# Nanobody recognition of a thioredoxin family protein

A helical leucine, flanked by acidic residues and lying beside an exposed strand edge, marks the center of this site on a thioredoxin family protein. Every structure here is a computed model, and every binding outcome is a prediction drawn from such models rather than a measurement.

Target: MDIKILGTGCCNCLRLEVLVLEVLDELRVRGATVEKVADERTMSYFLVGDSPPGLVINGELVSAGRVPSKSEISRWITKVMGEIEHE

Starting nanobody: QVQLVESGGGLVQAGGSLRLSCAASGYTSSIVVIGWFRQAPGKEREGVAAMNRSGSATLYADSVKGRFTISRDKGKNTVYLQMDSLKPEDTATYYCAAYTRESDGNYEEQWGQGTQVTVSS

The two are predicted to dock like this:
């Protein structure tokens, strides 16, 4: 599971980083890779340039321009976990 | 409250390695995320690496991915940053930071005093 957080380290970007790491702990996800990305080209590719933070899970942008709730993040991660095990 | 003490900084030649340590004390059971930031003179502080309480997930800045590794001792309140393939651009004061939950989705930060890392060409 690859998670990218798109942003330049603003307060909301940092909050999202901590929130994602906490959710992964609560869900007992192992081996998830989380990367903070401030590169302008990548942020433009996902259309997040004016709306950090962005949250990308397994290459899909699931949120931009806000900090999602814990329940939203948990739901997205659980969905990806279910898809992997189903395969 | 949580207290954080960094150690292991120093002067190293480009291509070299250093291992930083962060010893946490006090109410350490409240920590949900712990990690490292760095700040070079005239630049904004940037996040380098972090991990959750169990160590099950880690976060890295793309600028250090593949070169730096965050780890911890199991059963101990010490977190490490192994820095390999160091470049002059890695020169900065490195800070340990811990995040404790204040409310759902909001965190309080605690910081160490910092340790200097200088990479010469």
């Amino acid at each position: 599971m690859d998670i990218k957080i798109l942003g330049t380290g603003c307060c909301n970007c940092l909050r999202l980083e901590v929130l994602v790491l906490e959710v992964l702990d609560e869900l007992r996800v192992r081996g998830a890779t989380v990367e903070k990305v401030a590169d302008e080209r990548t942020m433009s590719y996902f259309l997040v340039g004016d709306s950090p933070p962005g949250l990308v899970i397994n290459g899909e942008l699931v949120s931009a321009g806000r900090v999602p709730s814990k329940s939203e993040i948990s739901r997205w991660i659980t969905k990806v976990m279910g898809e992997i095990e189903h395969e | 409250q949580v207290q954080l003490v960094e150690s292991g900084g120093g002067l190293v030649q480009a291509g070299g390695s250093l291992r930083l340590s962060c010893a946490a004390s006090g109410y350490t059971s409240s920590i949900v995320v712990i990690g490292w930031f760095r700040q070079a003179p005239g630049k904004e502080r940037e996040g380098v690496a972090a991990m959750n309480r169990s160590g099950s997930a880690t976060l890295y800045a793309d600028s250090v991915k593949g070169r730096f590794t965050i780890s911890r001792d199991k059963g101990k309140n010490t977190v490490y940053l192994q820095m390999d393939s160091l470049k002059p651009e890695d020169t900065a004061t490195y800070y340990c930071a811990a995040y404790t939950r204040e409310s759902d989705g909001n965190y309080e930060e605690q910081w160490g005093q910092g340790t200097q890392v200088t990479v010469s060409s």

Numbering runs sequentially along each chain, without an antibody scheme. The central leucine, target L21, meets binder V33, N52 and L59. The binder's CDR2 and adjoining framework pair with the target backbone at V34 and K36, while CDR3 covers target V18, L19 and E22. All mutations are made in the binder, on the best design so far, called the template.

1. S54→T/Y99→E/R101→K/Y107→H is predicted to bind far worse than the starting template and is discarded. No reliable pose emerges. Both tyrosines lie against target V18 in the template, so charged or more polar replacements may suit this hydrophobic spot poorly.

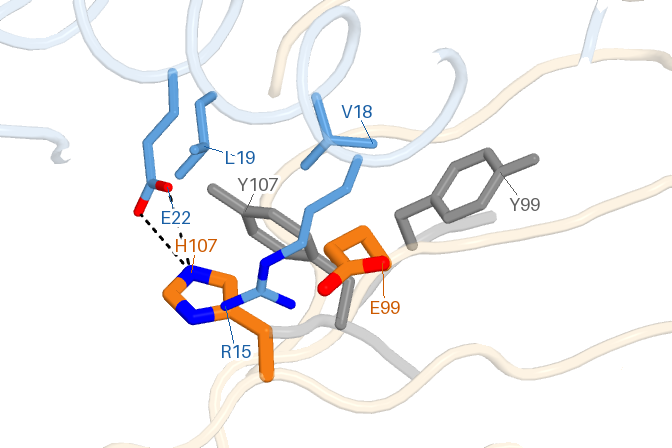
Y107→H and Y99→E near target R15, V18, L19 and E22, with old side chains gray, new ones orange and target residues blue. In every panel, a dashed line is a polar contact in that particular model; some don't hold up in repeat predictions, and the text doesn't count them.

2. N52→Y/Y107→I scores far below the template and cannot be placed with confidence. Binder N52 normally hydrogen-bonds to the backbone of target L21, where tyrosine may be too large. Isoleucine also lacks the ring and hydroxyl that Y107 presents to the helix.

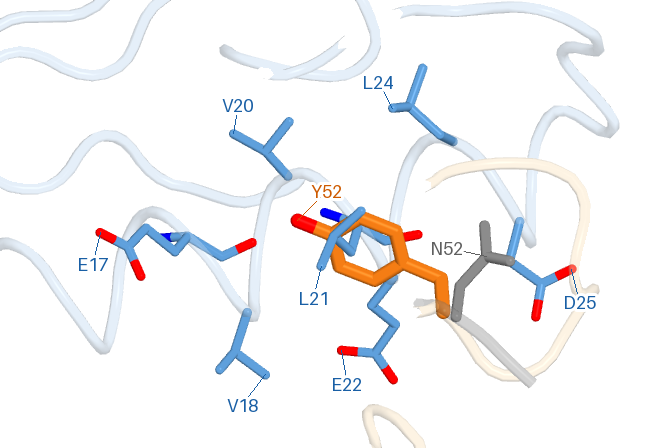
N52→Y, overlaid on the template's pose, near target L21, L24 and D25.

3. S54→G/Y99→F/R101→Y leaves predicted binding about level, and the template stands. G54 keeps a backbone hydrogen bond to target D25, and F99 reaches target L14 as well as V18. Y101 gives up the salt bridges to target E22 and E26, so gains and losses may cancel.

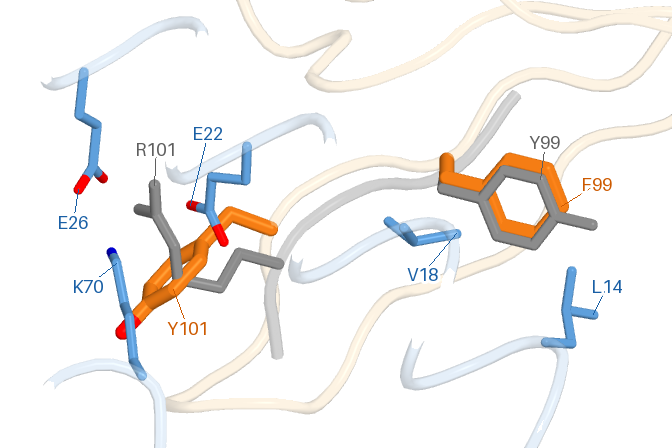
Y99→F and R101→Y near target L14, V18, E22, E26 and K70.

4. S54→R/T58→F scores on a par with the template and is not kept. R54 forms a salt bridge with target D25 but approaches the like-charged target R28, and binder R53 loses its backbone bond to D25. F58 preserves the main-chain pairing with target V34.

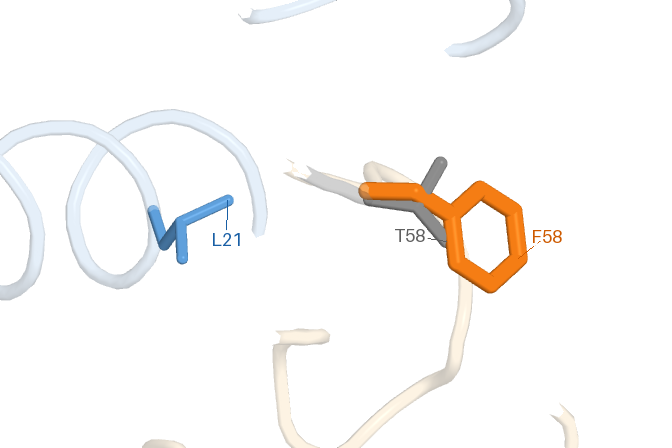
T58→F near target L21.

5. S56→I/T58→F is predicted to boost binding and becomes the template. I56 trades a hydrogen bond to target V29 for packing along R28, V29 and R30, keeping its backbone bond to G31. F58 now pairs with target A32 as well as V34. A closer fit to the target loop is plausible, and since T58→F brings no evident gain in trial 4, isoleucine or the combination may be responsible.

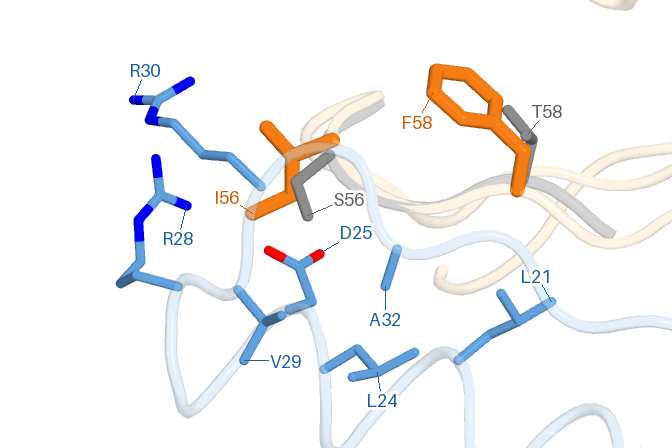
S56→I and T58→F near target L21, R28, V29, R30 and A32.

6. With A57→P/F58→L/Y107→E, the design is predicted to bind far worse. Its pose is uncertain. Proline could distort the segment that pairs with the target strand, while glutamate would put a negative charge beside target E22.

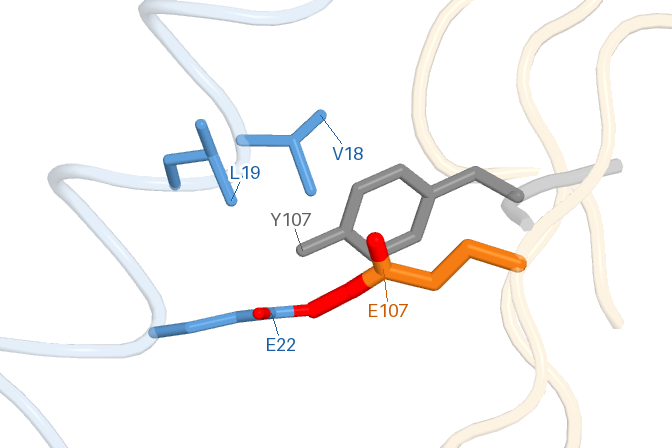
Y107→E near target V18, L19 and E22.

7. V32→I/I56→F/L59→Y/Y107→R scores far below the template, with no dependable model of the complex. Binder L59 ordinarily fits among target E17, L21 and V34, where tyrosine may be crowded, but the packing at binder positions 56 and 107 is also at risk.

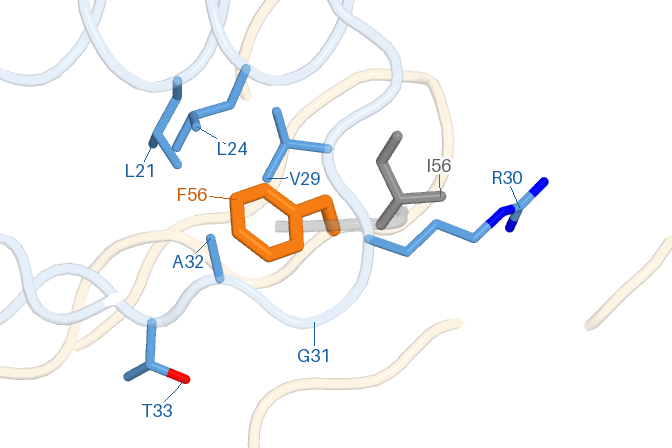
I56→F, overlaid on the template's pose, near target V29, R30, G31 and A32.

8. V33→F/S54→N/I56→L/L59→R is predicted to diminish binding sharply. No trustworthy pose shows why. Binder V33 and L59 both rest on target L21, which may accept neither added bulk nor a buried charge.

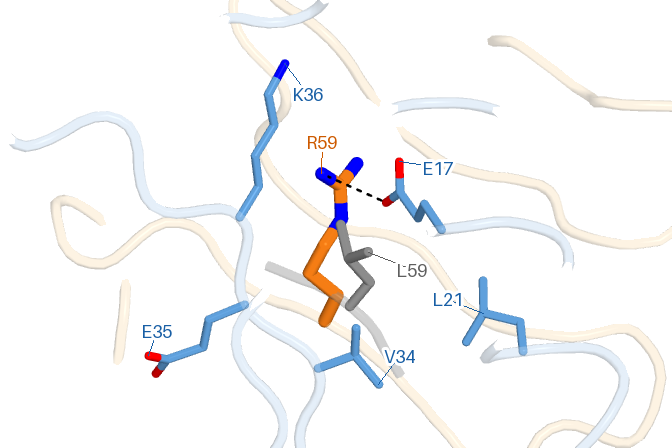
L59→R near target E17, L21, V34 and K36.

9. I56→T/A57→I/Y107→F is predicted to bind far worse. I57 reaches more of the target, touching L21, L24, V29 and A32, yet T56 only grazes the target loop and binder N52, R53 and S54 lose hydrogen bonds to the helix. F107 keeps its packing but cannot hydrogen-bond to target E22. The larger residue at 57 may lever CDR2 out of position.

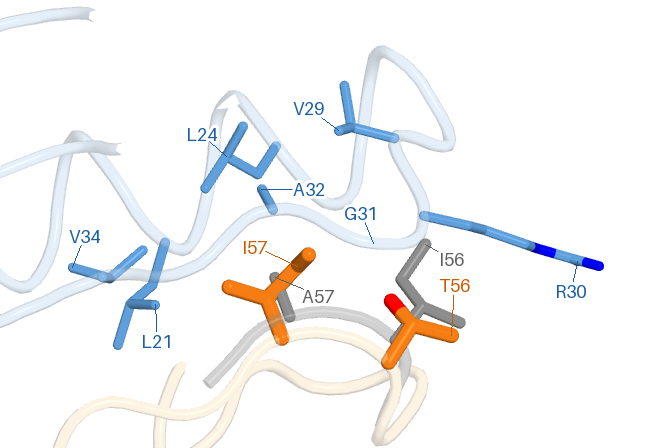
A57→I and I56→T near target L21, L24, V29, R30 and A32.

10. L59→M/Y99→F/Y107→N/E109→I scores below the template. M59 no longer packs against target L21, and N107 merely brushes target V18 where tyrosine covers V18, L19 and E22. F99 keeps its contacts, and I109 makes no lasting one. Thinner coverage of the helix is the likely cost.

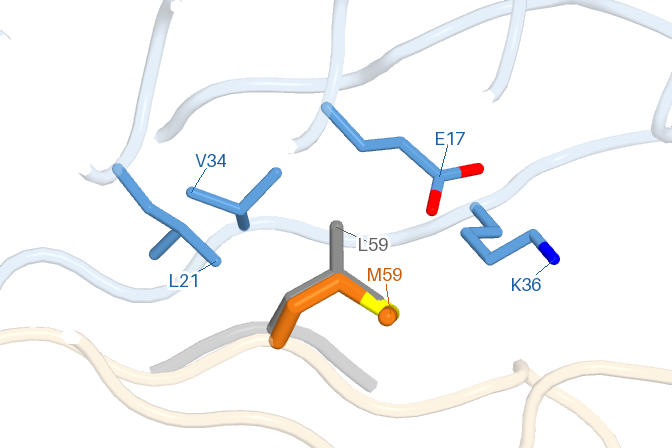
L59→M near target E17, L21, V34 and K36.

11. I56→V/L59→F/Y99→L/Y107→F is predicted to diminish binding greatly, and the pose is unresolved. All the replacements are hydrophobic and fall at packing positions, which suggests that shape matters as well as nonpolar character.

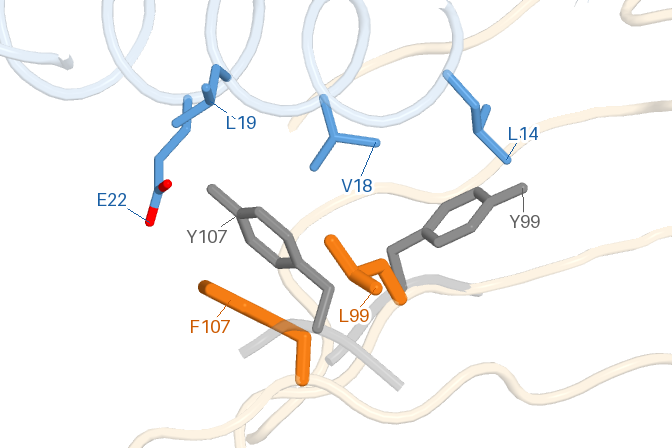
Y107→F and Y99→L, overlaid on the template's pose, near target L14, V18, L19 and E22.

12. S54→N/I56→Y is predicted to bind worse. N54 still hydrogen-bonds to target D25, though no longer to R28. Y56 packs against target D25, R28 and R30 but loses V29 and the backbone bond to G31, so the ring may fit this loop less well than isoleucine.

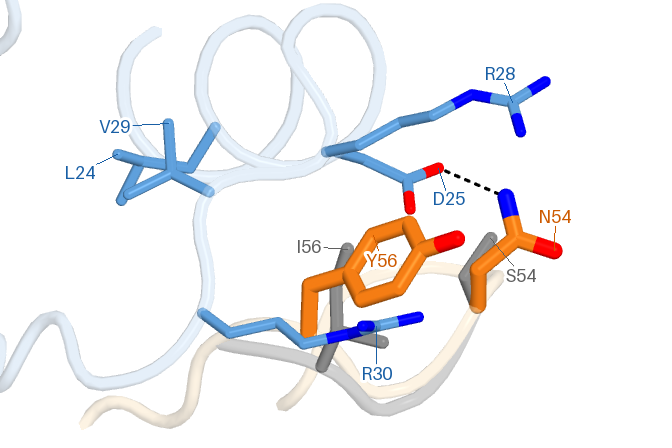
I56→Y and S54→N near target D25, R28, V29 and R30.

13. The N52→H/S54→G/Y99→S/E109→Y variant scores far below the template and finds no convincing pose. Glycine at 54 is tolerated in trial 3, so suspicion falls more on the hydrogen bond of binder N52 and on removing the ring that covers target L14 and V18.

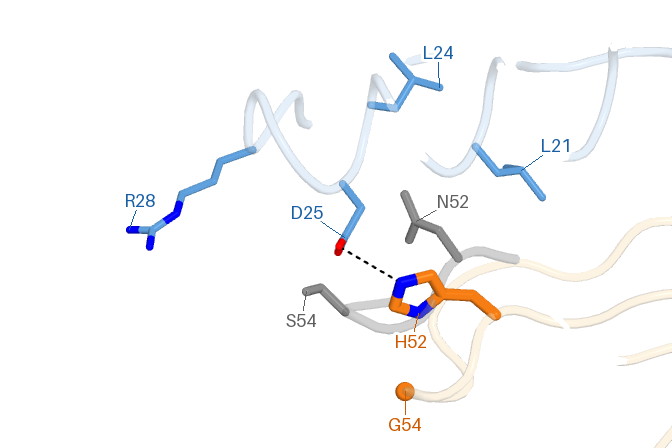
N52→H and S54→G near target L21, L24, D25 and R28.

14. S54→R/A57→S/Y99→F is predicted to bind better, and all three mutations enter the template. S57 keeps alanine's contact with target L24 and adds hydrogen bonds to the backbone of V29 and A32, as a small polar side chain can in a confined space. R54 forms a salt bridge with target D25, and F99 still covers target L14 and V18. Those two mutations also appear in neutral trials, which points toward S57 without isolating it.

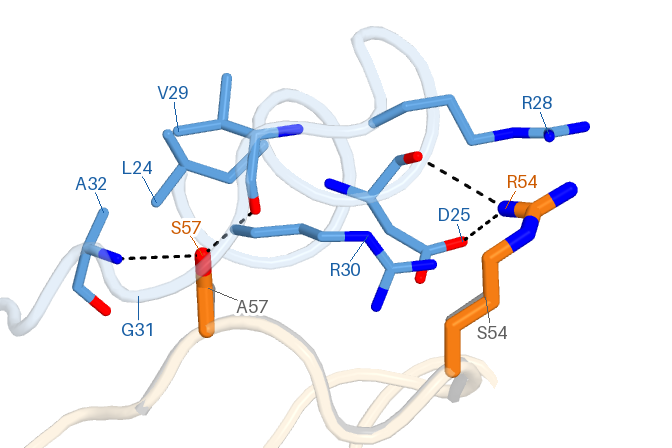
A57→S and S54→R near target L24, D25, R28, V29 and A32.

15. G105→Y/Y107→F makes little difference to predicted binding, so the template is unchanged. Y105 loses glycine's backbone bond to target R15 and finds no stable partner. F107 shifts from target L19 and E22 toward L14 and R15, staying on V18.

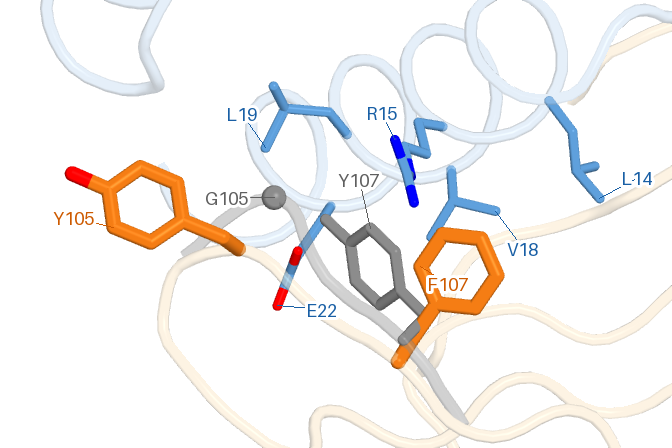
Y107→F and G105→Y near target L14, R15, V18, L19 and E22.

16. V33→M/G105→Y/Y107→F/E109→V scores above the template and replaces it. Y105 now retains the backbone bond to target R15 and lies against L19, V67 and S69, widening the interface. F107 sits as in trial 15. The difference from that trial is V33→M/E109→V, although their own contacts do not explain it: M33 touches target V18 and L21 just as valine does, and V109 has no persistent contact. They may help CDR3 settle.

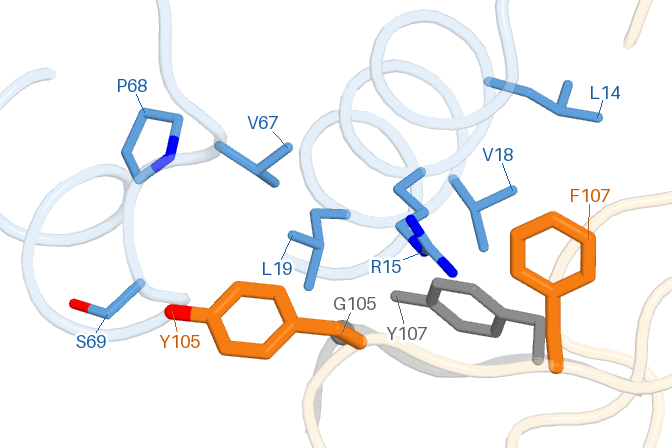
Y107→F and G105→Y near target L14, R15, V18, L19, V67 and S69.

17. A50→L/L59→F/R101→K is predicted to bind far worse and yields no reliable pose. Binder positions 50 and 59 both border target L21, so enlarging them may overfill the center. Lysine may also fail to reproduce the salt bridge from R101 to target E22.

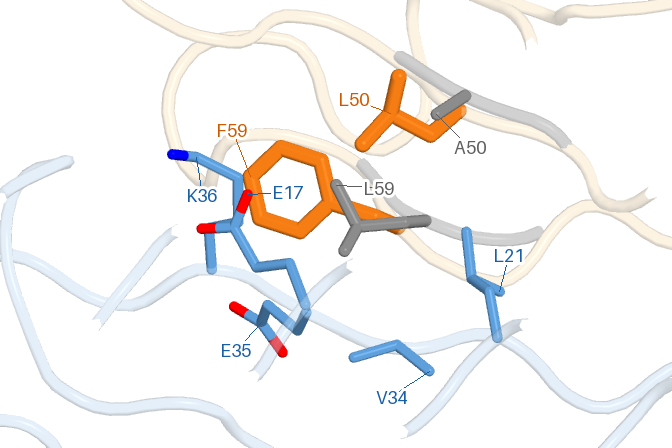
L59→F and A50→L, overlaid on the template's pose, near target E17, L21, V34 and K36.

18. With A50→P/S57→D/D104→I/Y105→F, the design scores far below the template and its placement is unclear. Aspartate cannot donate hydrogen bonds to the target backbone as serine can, and proline may disturb the binder strand leading into CDR2.

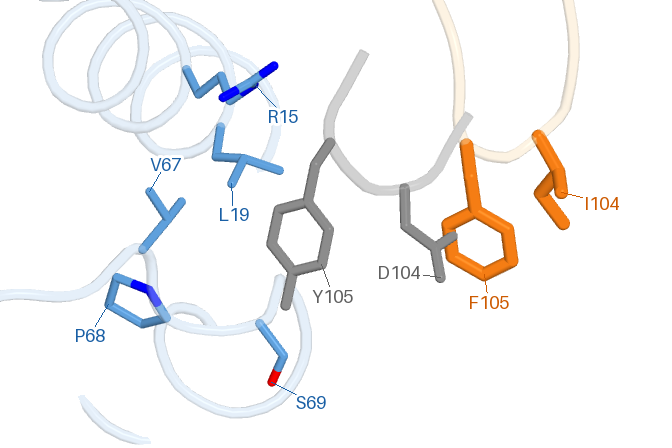
Y105→F and D104→I, overlaid on the template's pose, near target R15, L19, V67 and S69.

The best design is that of trial 16, which is predicted to bind far better than the start and has a confidently modeled interface. It carries V33→M/S54→R/S56→I/A57→S/T58→F/Y99→F/G105→Y/Y107→F/E109→V.

Final nanobody: QVQLVESGGGLVQAGGSLRLSCAASGYTSSIVMIGWFRQAPGKEREGVAAMNRRGISFLYADSVKGRFTISRDKGKNTVYLQMDSLKPEDTATYYCAAFTRESDYNFEVQWGQGTQVTVSS

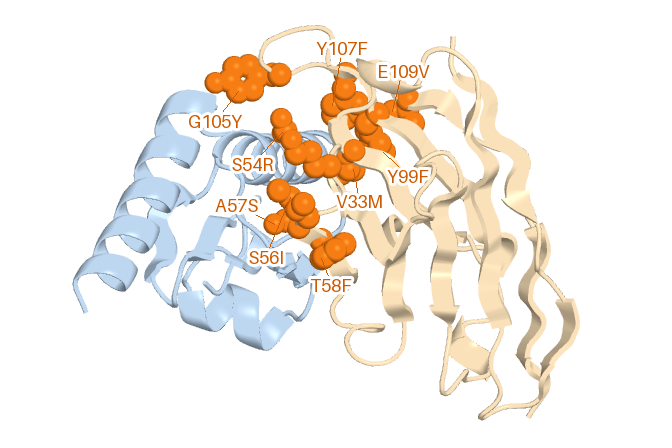
The final complex, with the target pale blue, the binder pale orange and side chains that differ from the start as orange spheres.

The predictions favor a binder that covers the target helix with well-fitted nonpolar side chains. Aromatic rings at binder 99 and 107 cover target L14 and V18, binder M33 and L59 meet target L21, and binder Y105 can extend to target V67 and S69. At the rim, binder R54 and R101 pair with target D25 and E22, and binder K65 with target E35.

Along the target loop and strand, the models favor preserved hydrogen bonds to the backbone, with binder asparagine at 52, isoleucine at 56, a small donor such as serine at 57, and main-chain pairing through 58, 60 and 62. They disfavor rings at 52 and 56, bulk or charge at 57 and 59, proline in CDR2, and anything tried other than tyrosine or phenylalanine at 99 and 107. Because the mutations come in groups, each single-position preference remains an inference.